Engineer: The target is an oxidoreductase C-terminal domain-containing protein from Streptomyces, possibly just one domain of it: MPGNTLTLRGTSGGGDGWSVCRLRGDRLTAVLAVDRPRDLAQARRLITAATPVDPGRIADPDAPLKTAARAAVGEAVGAV

The starting binder is a nanobody: QVQLQESGGGSVQAGGSLRLSCVASGSTSNIFPIDWYRQAPGKQRELVAGIANSVTTYYGDFVKGRFTISRDNAKNTVYLQMDSLKPEDTAVYYCAALKRITPTTLREYWGHGTQVTVSS

Computed backbone of the complex, before any changes:
Amino acid sequence: MPGNTLTLRGTSGGGDGWSVCRLRGDRLTAVLAVDRPRDLAQARRLITAATPVDPGRIADPDAPLKTAARAAVGEAVGAV
Amino acid sequence: QVQLQESGGGSVQAGGSLRLSCVASGSTSNIFPIDWYRQAPGKQRELVAGIANSVTTYYGDFVKGRFTISRDNAKNTVYLQMDSLKPEDTAVYYCAALKRITPTTLREYWGHGTQVTVSS
Repeated sequence: MPGNTLTLRGTSGGGDGWSVCRLRGDRLTAVLAVDRPRDLAQARRLITAATPVDPGRIADPDAPLKTAARAAVGEAVGAV
Repeated sequence: QVQLQESGGGSVQAGGSLRLSCVASGSTSNIFPIDWYRQAPGKQRELVAGIANSVTTYYGDFVKGRFTISRDNAKNTVYLQMDSLKPEDTAVYYCAALKRITPTTLREYWGHGTQVTVSS
């Protein structure tokens, strides 16, 4: 399987809840969220749209998950 | 490094009850949640319930108060009490543990599953 990563957002004892994001490459494929309804809603949208994400941004629990989305950029077609 | 063994599955009539057990062994330090998932044929695996920090519990939306997760730390065992069972609950039930390996990275461990069958 291409690189699967489980990333924890938040702390297991923190008052802000926590979430676990499954990434495959630069795509979010699954989420488990406890007391983090915004993480749940935003992750579902990213998963459904297959939006490319910055994996490093996923691990920042203080940033909304949607900010991990990379801008949609047309693939450069080789000028050859 | 972590072994999980489910038990307690079986066949029951609609409206009945079952209690599933998940026993964890091996290198069980730094396990932060232990969860139950289920998977029916042709469907995606879905969260049923989980317990973190021995006191924090959470449930999938379909549970609607019918299931209760609990933990016996002395036995390294997590229980799923399933009441008011419906035919839609028919699935293989899996225990999963997430072990923290860095501040932001987890490793998952899965049991082999136990079959639950609910007849009309």

Where do they meet?

Analyst: On the target's strand residues Leu6, Leu8, Trp18, Val20, Arg22, Leu32 and Val34, with Ser12 in a loop and Ala59 in a helix. All three of the binder's CDR loops take part. Numbering runs sequentially along each chain and follows no antibody scheme. Every structure and binding outcome here is computed, and none is measured.

Engineer: Is binding gained or reduced with the first replacement, Y58H?

Analyst: Greatly reduced, the prediction says. The binder's Tyr58, in CDR2, lies against the target's Trp18, Leu32 and Val34, and with histidine no reliable complex emerges. A smaller, more polar ring probably suits that hydrophobic patch poorly.

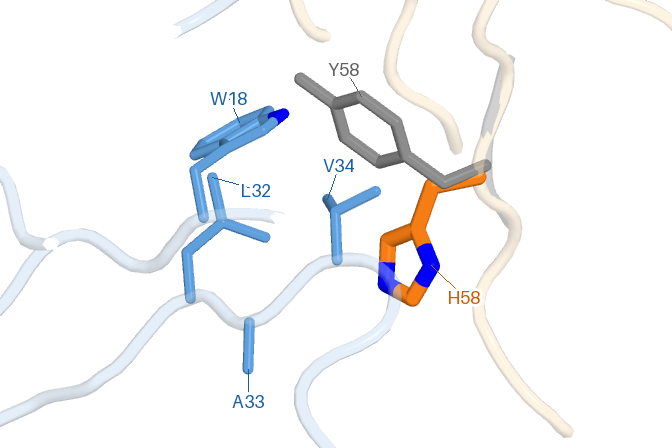
Y58H laid onto the earlier pose near the target's Trp18, Leu32 and Val34, with the old side chain gray, the new one orange and target residues blue. Throughout, dashed lines are the polar contacts of just the one model drawn; a bond that most other predictions lack is treated as absent in the text.

Engineer: My colleague thinks F32T binds more poorly than the best design so far. Is that true?

Analyst: Yes, predicted binding is far weaker. The binder's Phe32, in CDR1, nestles against the target's Leu8, Ser12 and Trp18. Threonine is likely too short to span them, and the binder's placement becomes uncertain.

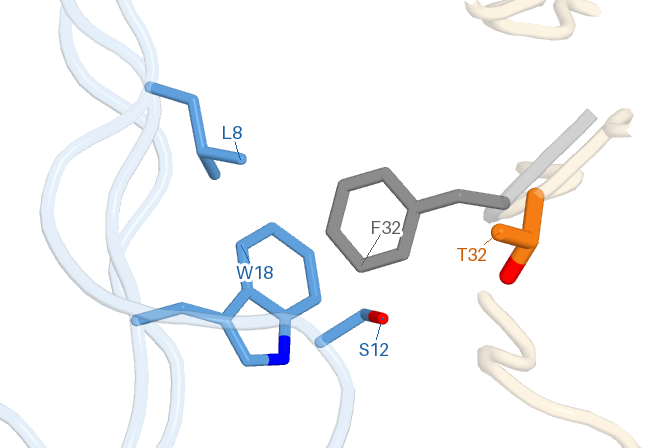
F32T laid onto the earlier pose, with the target's Leu8, Ser12 and Trp18.

Engineer: Should F32Y be avoided?

Analyst: Yes, predicted binding drops sharply. Tyrosine keeps the ring and adds only a hydroxyl, yet no dependable binding mode remains. The space by the target's Leu8 and Trp18 may offer that hydroxyl neither room nor a partner.

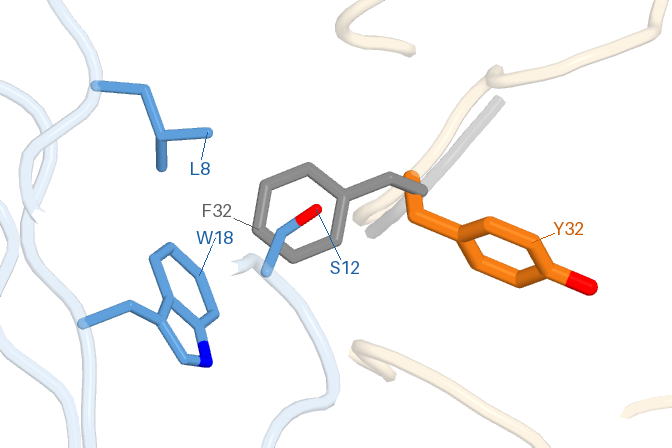
F32Y beside the target's Leu8, Ser12 and Trp18.

Engineer: Do we gain or lose binding with A52D?

Analyst: We gain, by the prediction. The binder's Ala52, in CDR2, only grazes the target's Trp18, whereas aspartate rests against it and forms a hydrogen bond. Tryptophan's ring NH is a donor, so a short acceptor plausibly suits it. This becomes the best design so far.

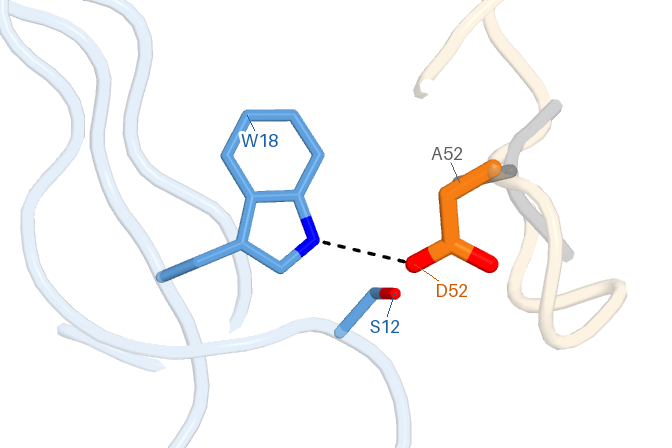
A52D with the target's Ser12 and Trp18.

Engineer: Is my colleague right that adding N53D weakens binding?

Analyst: No, it is predicted to bind more strongly. The binder's Asn53 hydrogen-bonds to the target's Ser12, and the similarly shaped aspartate does too. The difference is next door, where the binder's Ser54 now touches Ser12 and hydrogen-bonds to it. CDR2 seems to settle better against that loop. N53D is carried forward alongside A52D.

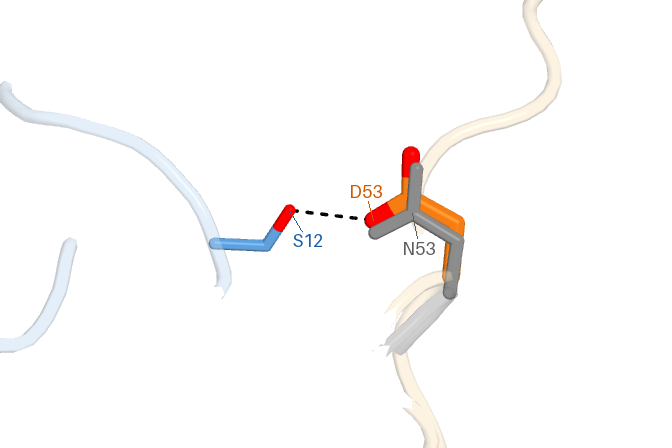
N53D next to the target's Ser12.

Engineer: Should we avoid F32W together with T104M?

Analyst: Yes, expected binding falls steeply, and the complex is no longer well defined. The binder's Thr104, in CDR3, pairs its backbone with the target's Leu8 and leans on Ala59. Methionine might disturb that, or tryptophan might overfill the space Phe32 occupies in the binder. This step cannot separate the two.

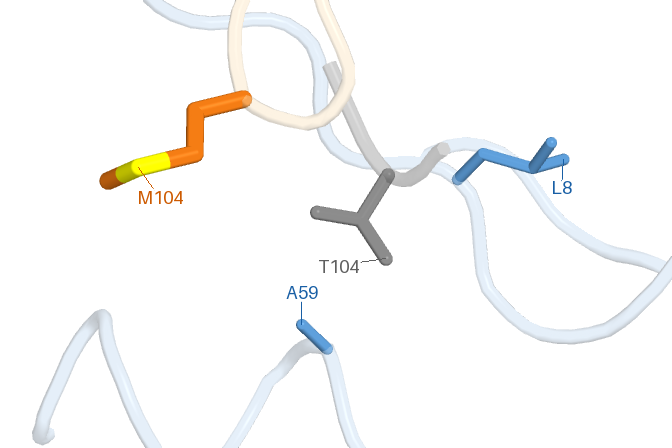
T104M laid onto the earlier pose, with the target's Leu8 and Ala59.

Engineer: Is binding gained or reduced with R107D?

Analyst: Neither; predicted binding is essentially unchanged. Arginine or aspartate, this CDR3 residue only brushes the target's Leu6, which may be why reversing its charge matters so little. The best design so far keeps arginine.

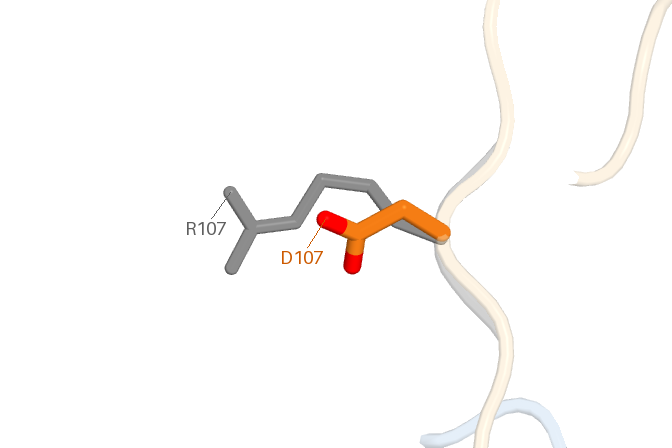
R107D, with no target residue close enough to be drawn.

Engineer: My colleague expects F32E with D52E to bind more poorly. Does it?

Analyst: Yes, much more poorly in the prediction, with no trustworthy pose. The binder's position 32 puts a charge where a ring met the target's Leu8 and Trp18. Its position 52 grows by a carbon, which could misplace the hydrogen bond to Trp18. Earlier steps make F32E suspect, but neither replacement is isolated.

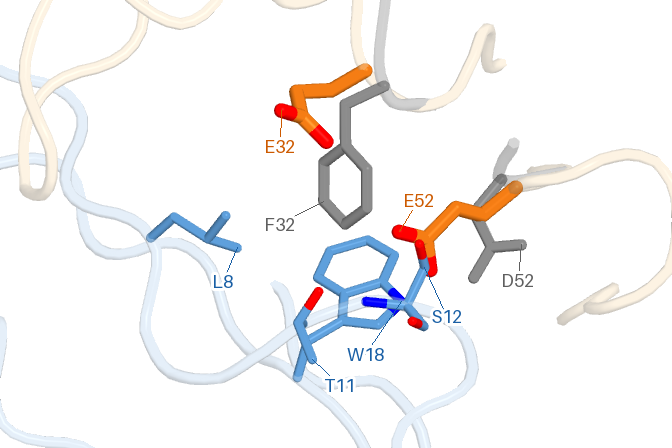
D52E and F32E laid onto the earlier pose, with the target's Leu8, Thr11, Ser12 and Trp18.

Engineer: Is F32P one to avoid?

Analyst: Yes, predicted binding drops heavily, and the binder finds no convincing position. Proline lacks the reach to cover the target's Leu8, Ser12 and Trp18, and it restricts the CDR1 backbone. Taken with threonine and tyrosine, this suggests the spot needs phenylalanine's particular size and nonpolar character.

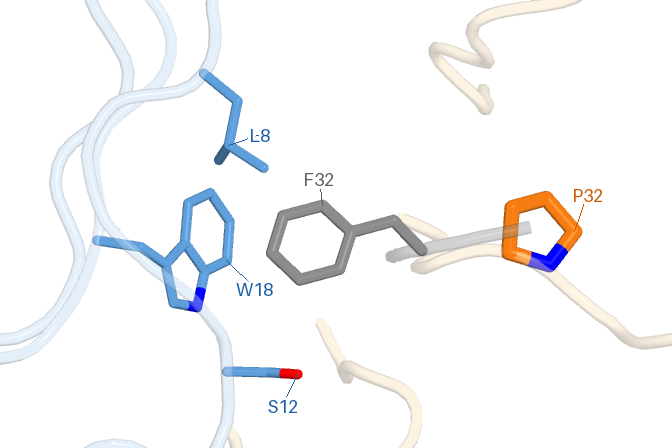
F32P laid onto the earlier pose, with the target's Leu8, Ser12 and Trp18.

Engineer: Does T105V raise or lower binding?

Analyst: Neither, as modelled. Valine swaps the threonine hydroxyl for a methyl in the binder's CDR3, and both residues merely skim the target's Leu6. The extra hydrophobicity apparently has little to bury against, and threonine stays.

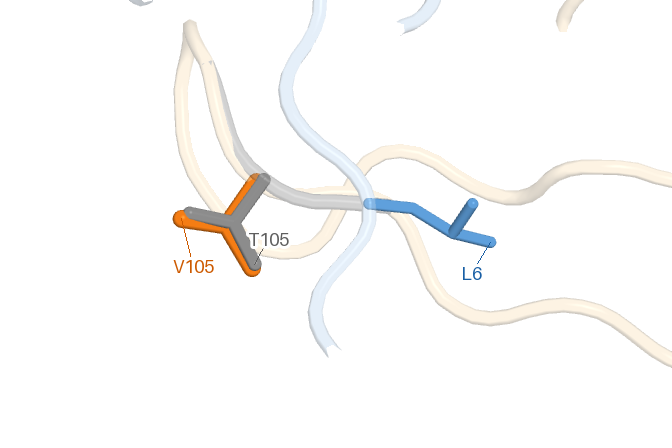
T105V near the target's Leu6.

Engineer: Does Y58F with L106F bind more poorly, as my colleague believes?

Analyst: Your colleague matches the prediction: binding is far weaker and the pose unreliable. The binder's Leu106 pairs its backbone with the target's Leu6 and fits its side chain against Leu8 and Val20, where a rigid ring could be too bulky. Its Tyr58 also loses the hydroxyl, so either replacement could be responsible.

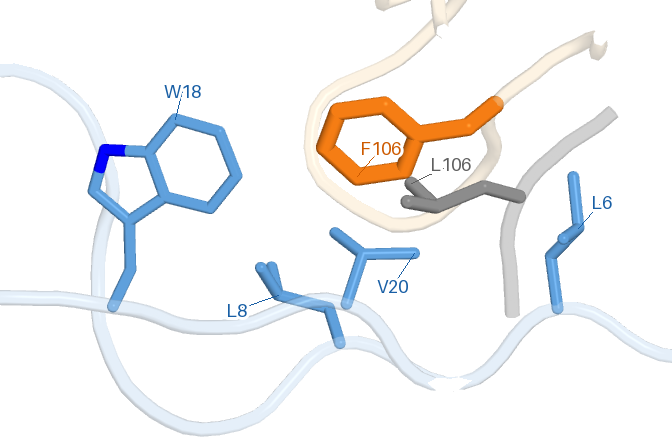
L106F with the target's Leu6, Leu8, Trp18 and Val20.

Engineer: Should T56Y with Y58F be avoided?

Analyst: Yes, computed binding falls a long way, and no clear complex forms. The binder's Thr56, in CDR2, sits at the fringe of the target's Val34 and Asp35, where tyrosine might crowd the interface. Y58F is common to this step and the previous one, which casts suspicion on it, but it never appears alone.

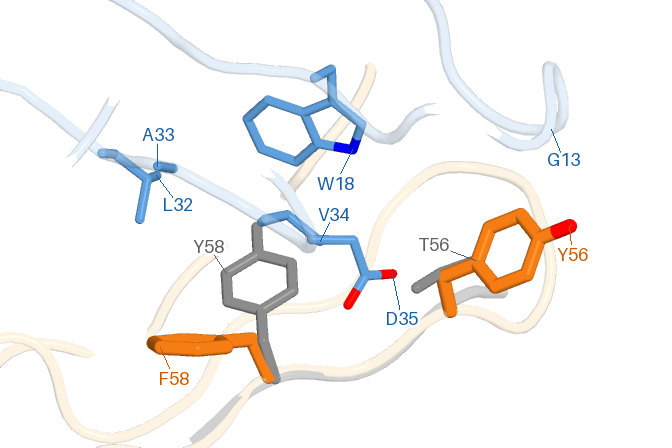
Y58F and T56Y laid onto the earlier pose, with target residues including Trp18, Leu32, Val34 and Asp35.

Engineer: Is binding gained or reduced with I101V?

Analyst: Neither; the prediction is about level. This CDR3 residue makes no lasting contact with the target in either form, so trimming a carbon presumably costs nothing there. Isoleucine is retained.

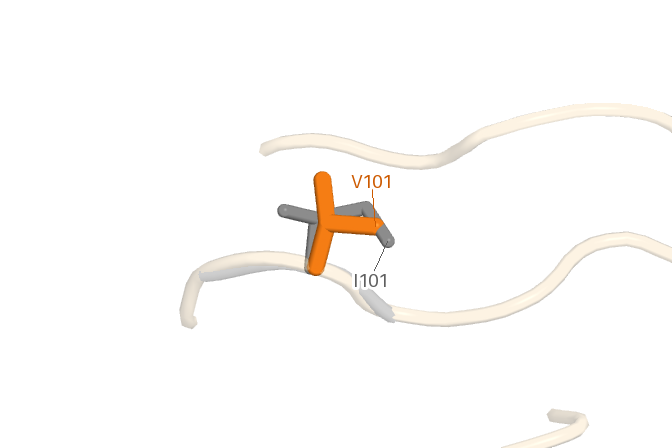
I101V, with no target residue near enough to be drawn.

Engineer: My colleague thinks P33S with R107D binds more poorly than the best design so far. Is that so?

Analyst: No, predicted binding is stronger, and both replacements are carried forward. The binder's Pro33, in CDR1, touches the target's Trp18, while serine keeps no consistent contact. The binder's Asp107 stays marginal, and its Leu106 gains packing against the target's Leu6.

R107D alone is neutral, which points to P33S or to the combination. Removing proline might let the loops settle differently, but the contacts do not fully explain the gain.

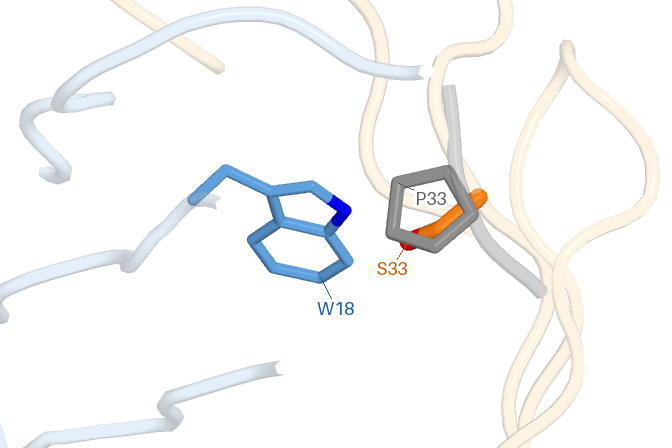
P33S beside the target's Trp18.

Engineer: Should S54H be avoided?

Analyst: Not necessarily; it is predicted to be neutral. Histidine keeps this CDR2 position's hydrogen bond and packing with the target's Ser12, and also reaches Gly13. Meanwhile the binder's Leu106 loses its packing against the target's Leu6. The changes may offset each other, and serine stays.

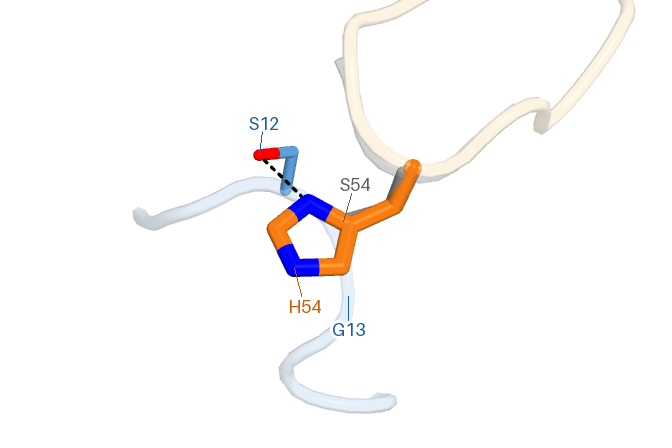
S54H with the target's Ser12 and Gly13.

Engineer: Is binding gained or reduced with Y58V and D107R?

Analyst: Reduced, according to the prediction, though the binder still docks. Its Tyr58 at this point covers the target's Trp18 and Val34, and valine reaches only Val34. The binder's Leu47 picks up the target's Leu32, but its Ser54 loses the hydrogen bond to Ser12.

Position 107 remains peripheral, so lost coverage of Trp18 is a plausible cause, although restoring arginine may contribute. The design is set aside.

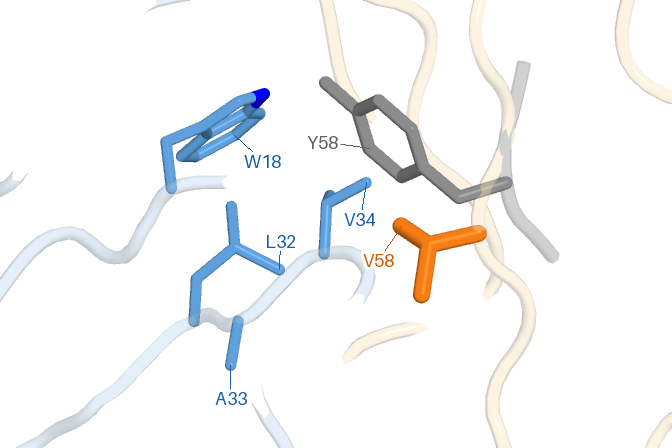
Y58V with the target's Trp18, Leu32, Ala33 and Val34.

Engineer: Is it true, as my colleague suspects, that P103W binds more poorly?

Analyst: No, predicted binding is comparable. Despite its size, tryptophan at this CDR3 position makes only the glancing contact with the target's Leu8 that proline does. It probably points away from the interface, and proline is kept.

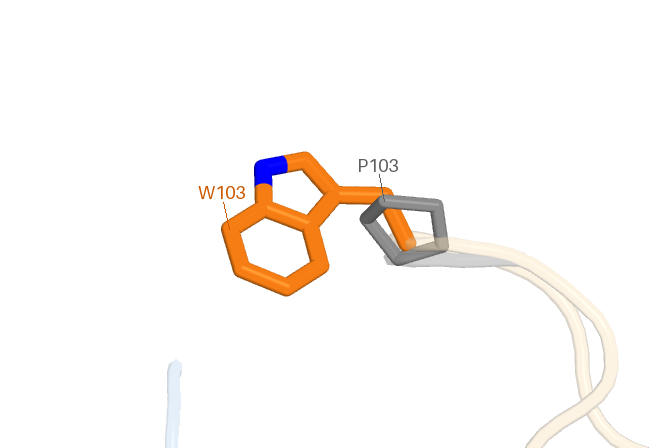
P103W, with no target residue close enough to be drawn.

Engineer: Should we avoid T105Y?

Analyst: Not necessarily; modelled binding is about the same. Where the binder's Thr105 hardly meets the target's Leu6, tyrosine lies against Thr7. However, the binder's Thr104 loses contact with the target's Ala59, and its Leu106 stops packing against Leu6. That looks like an even trade, and it is not adopted.

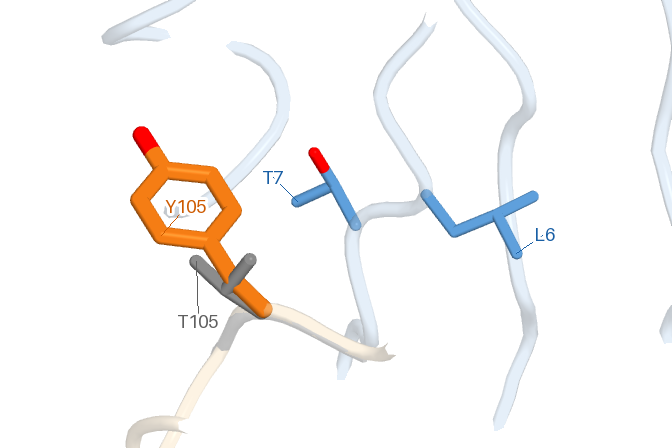
T105Y near the target's Leu6 and Thr7.

Engineer: Which design is best overall?

Analyst: The one carrying P33S, A52D, N53D and R107D, which has a confidently modelled interface and is predicted to bind far better than the start: QVQLQESGGGSVQAGGSLRLSCVASGSTSNIFSIDWYRQAPGKQRELVAGIDDSVTTYYGDFVKGRFTISRDNAKNTVYLQMDSLKPEDTAVYYCAALKRITPTTLDEYWGHGTQVTVSS

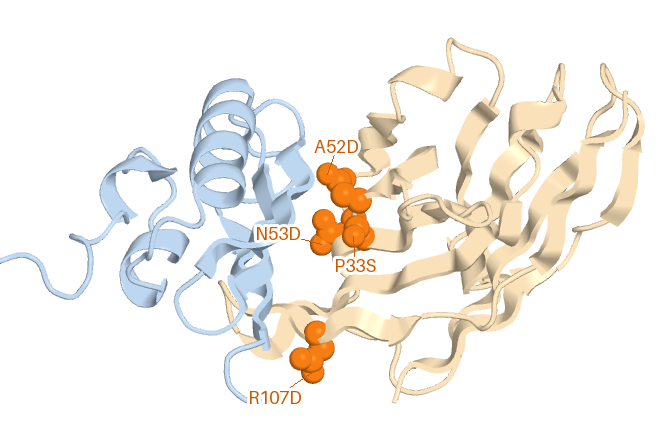
The final complex, with the target pale blue, the binder pale orange and the side chains that differ from the start as orange spheres.

Engineer: So what does this target want from a binder?

Analyst: The predictions favor enclosing the target's Trp18 with the binder's Phe32 and Tyr58, which also cover the target's Leu8 and Val34 respectively. Short polar side chains in CDR2 complete the fit: Asp52 hydrogen-bonds to the target's Trp18, and Asp53 and Ser54 to its Ser12, with histidine also tolerated at 54. Serine at binder position 33 is favored, at least alongside Asp107.

In CDR3, the binder's Thr104 and Leu106 pair their backbones with the target's Leu8 and Leu6. Its Leu98 and Leu106 cover the target's Val20, and its Glu108 forms a salt bridge with Arg22. These contacts persist from the start, though none of the four residues is tested alone. Binder positions 101, 103, 105 and 107 tolerate the replacements tried, with little gain from any by itself.

The predictions argue most strongly against replacing the binder's Phe32, even with tyrosine, and against histidine at 58. Valine or phenylalanine at 58, glutamate at 52 and bulkier residues at 56, 104 or 106 also call for caution, though each fares poorly only as part of a pair.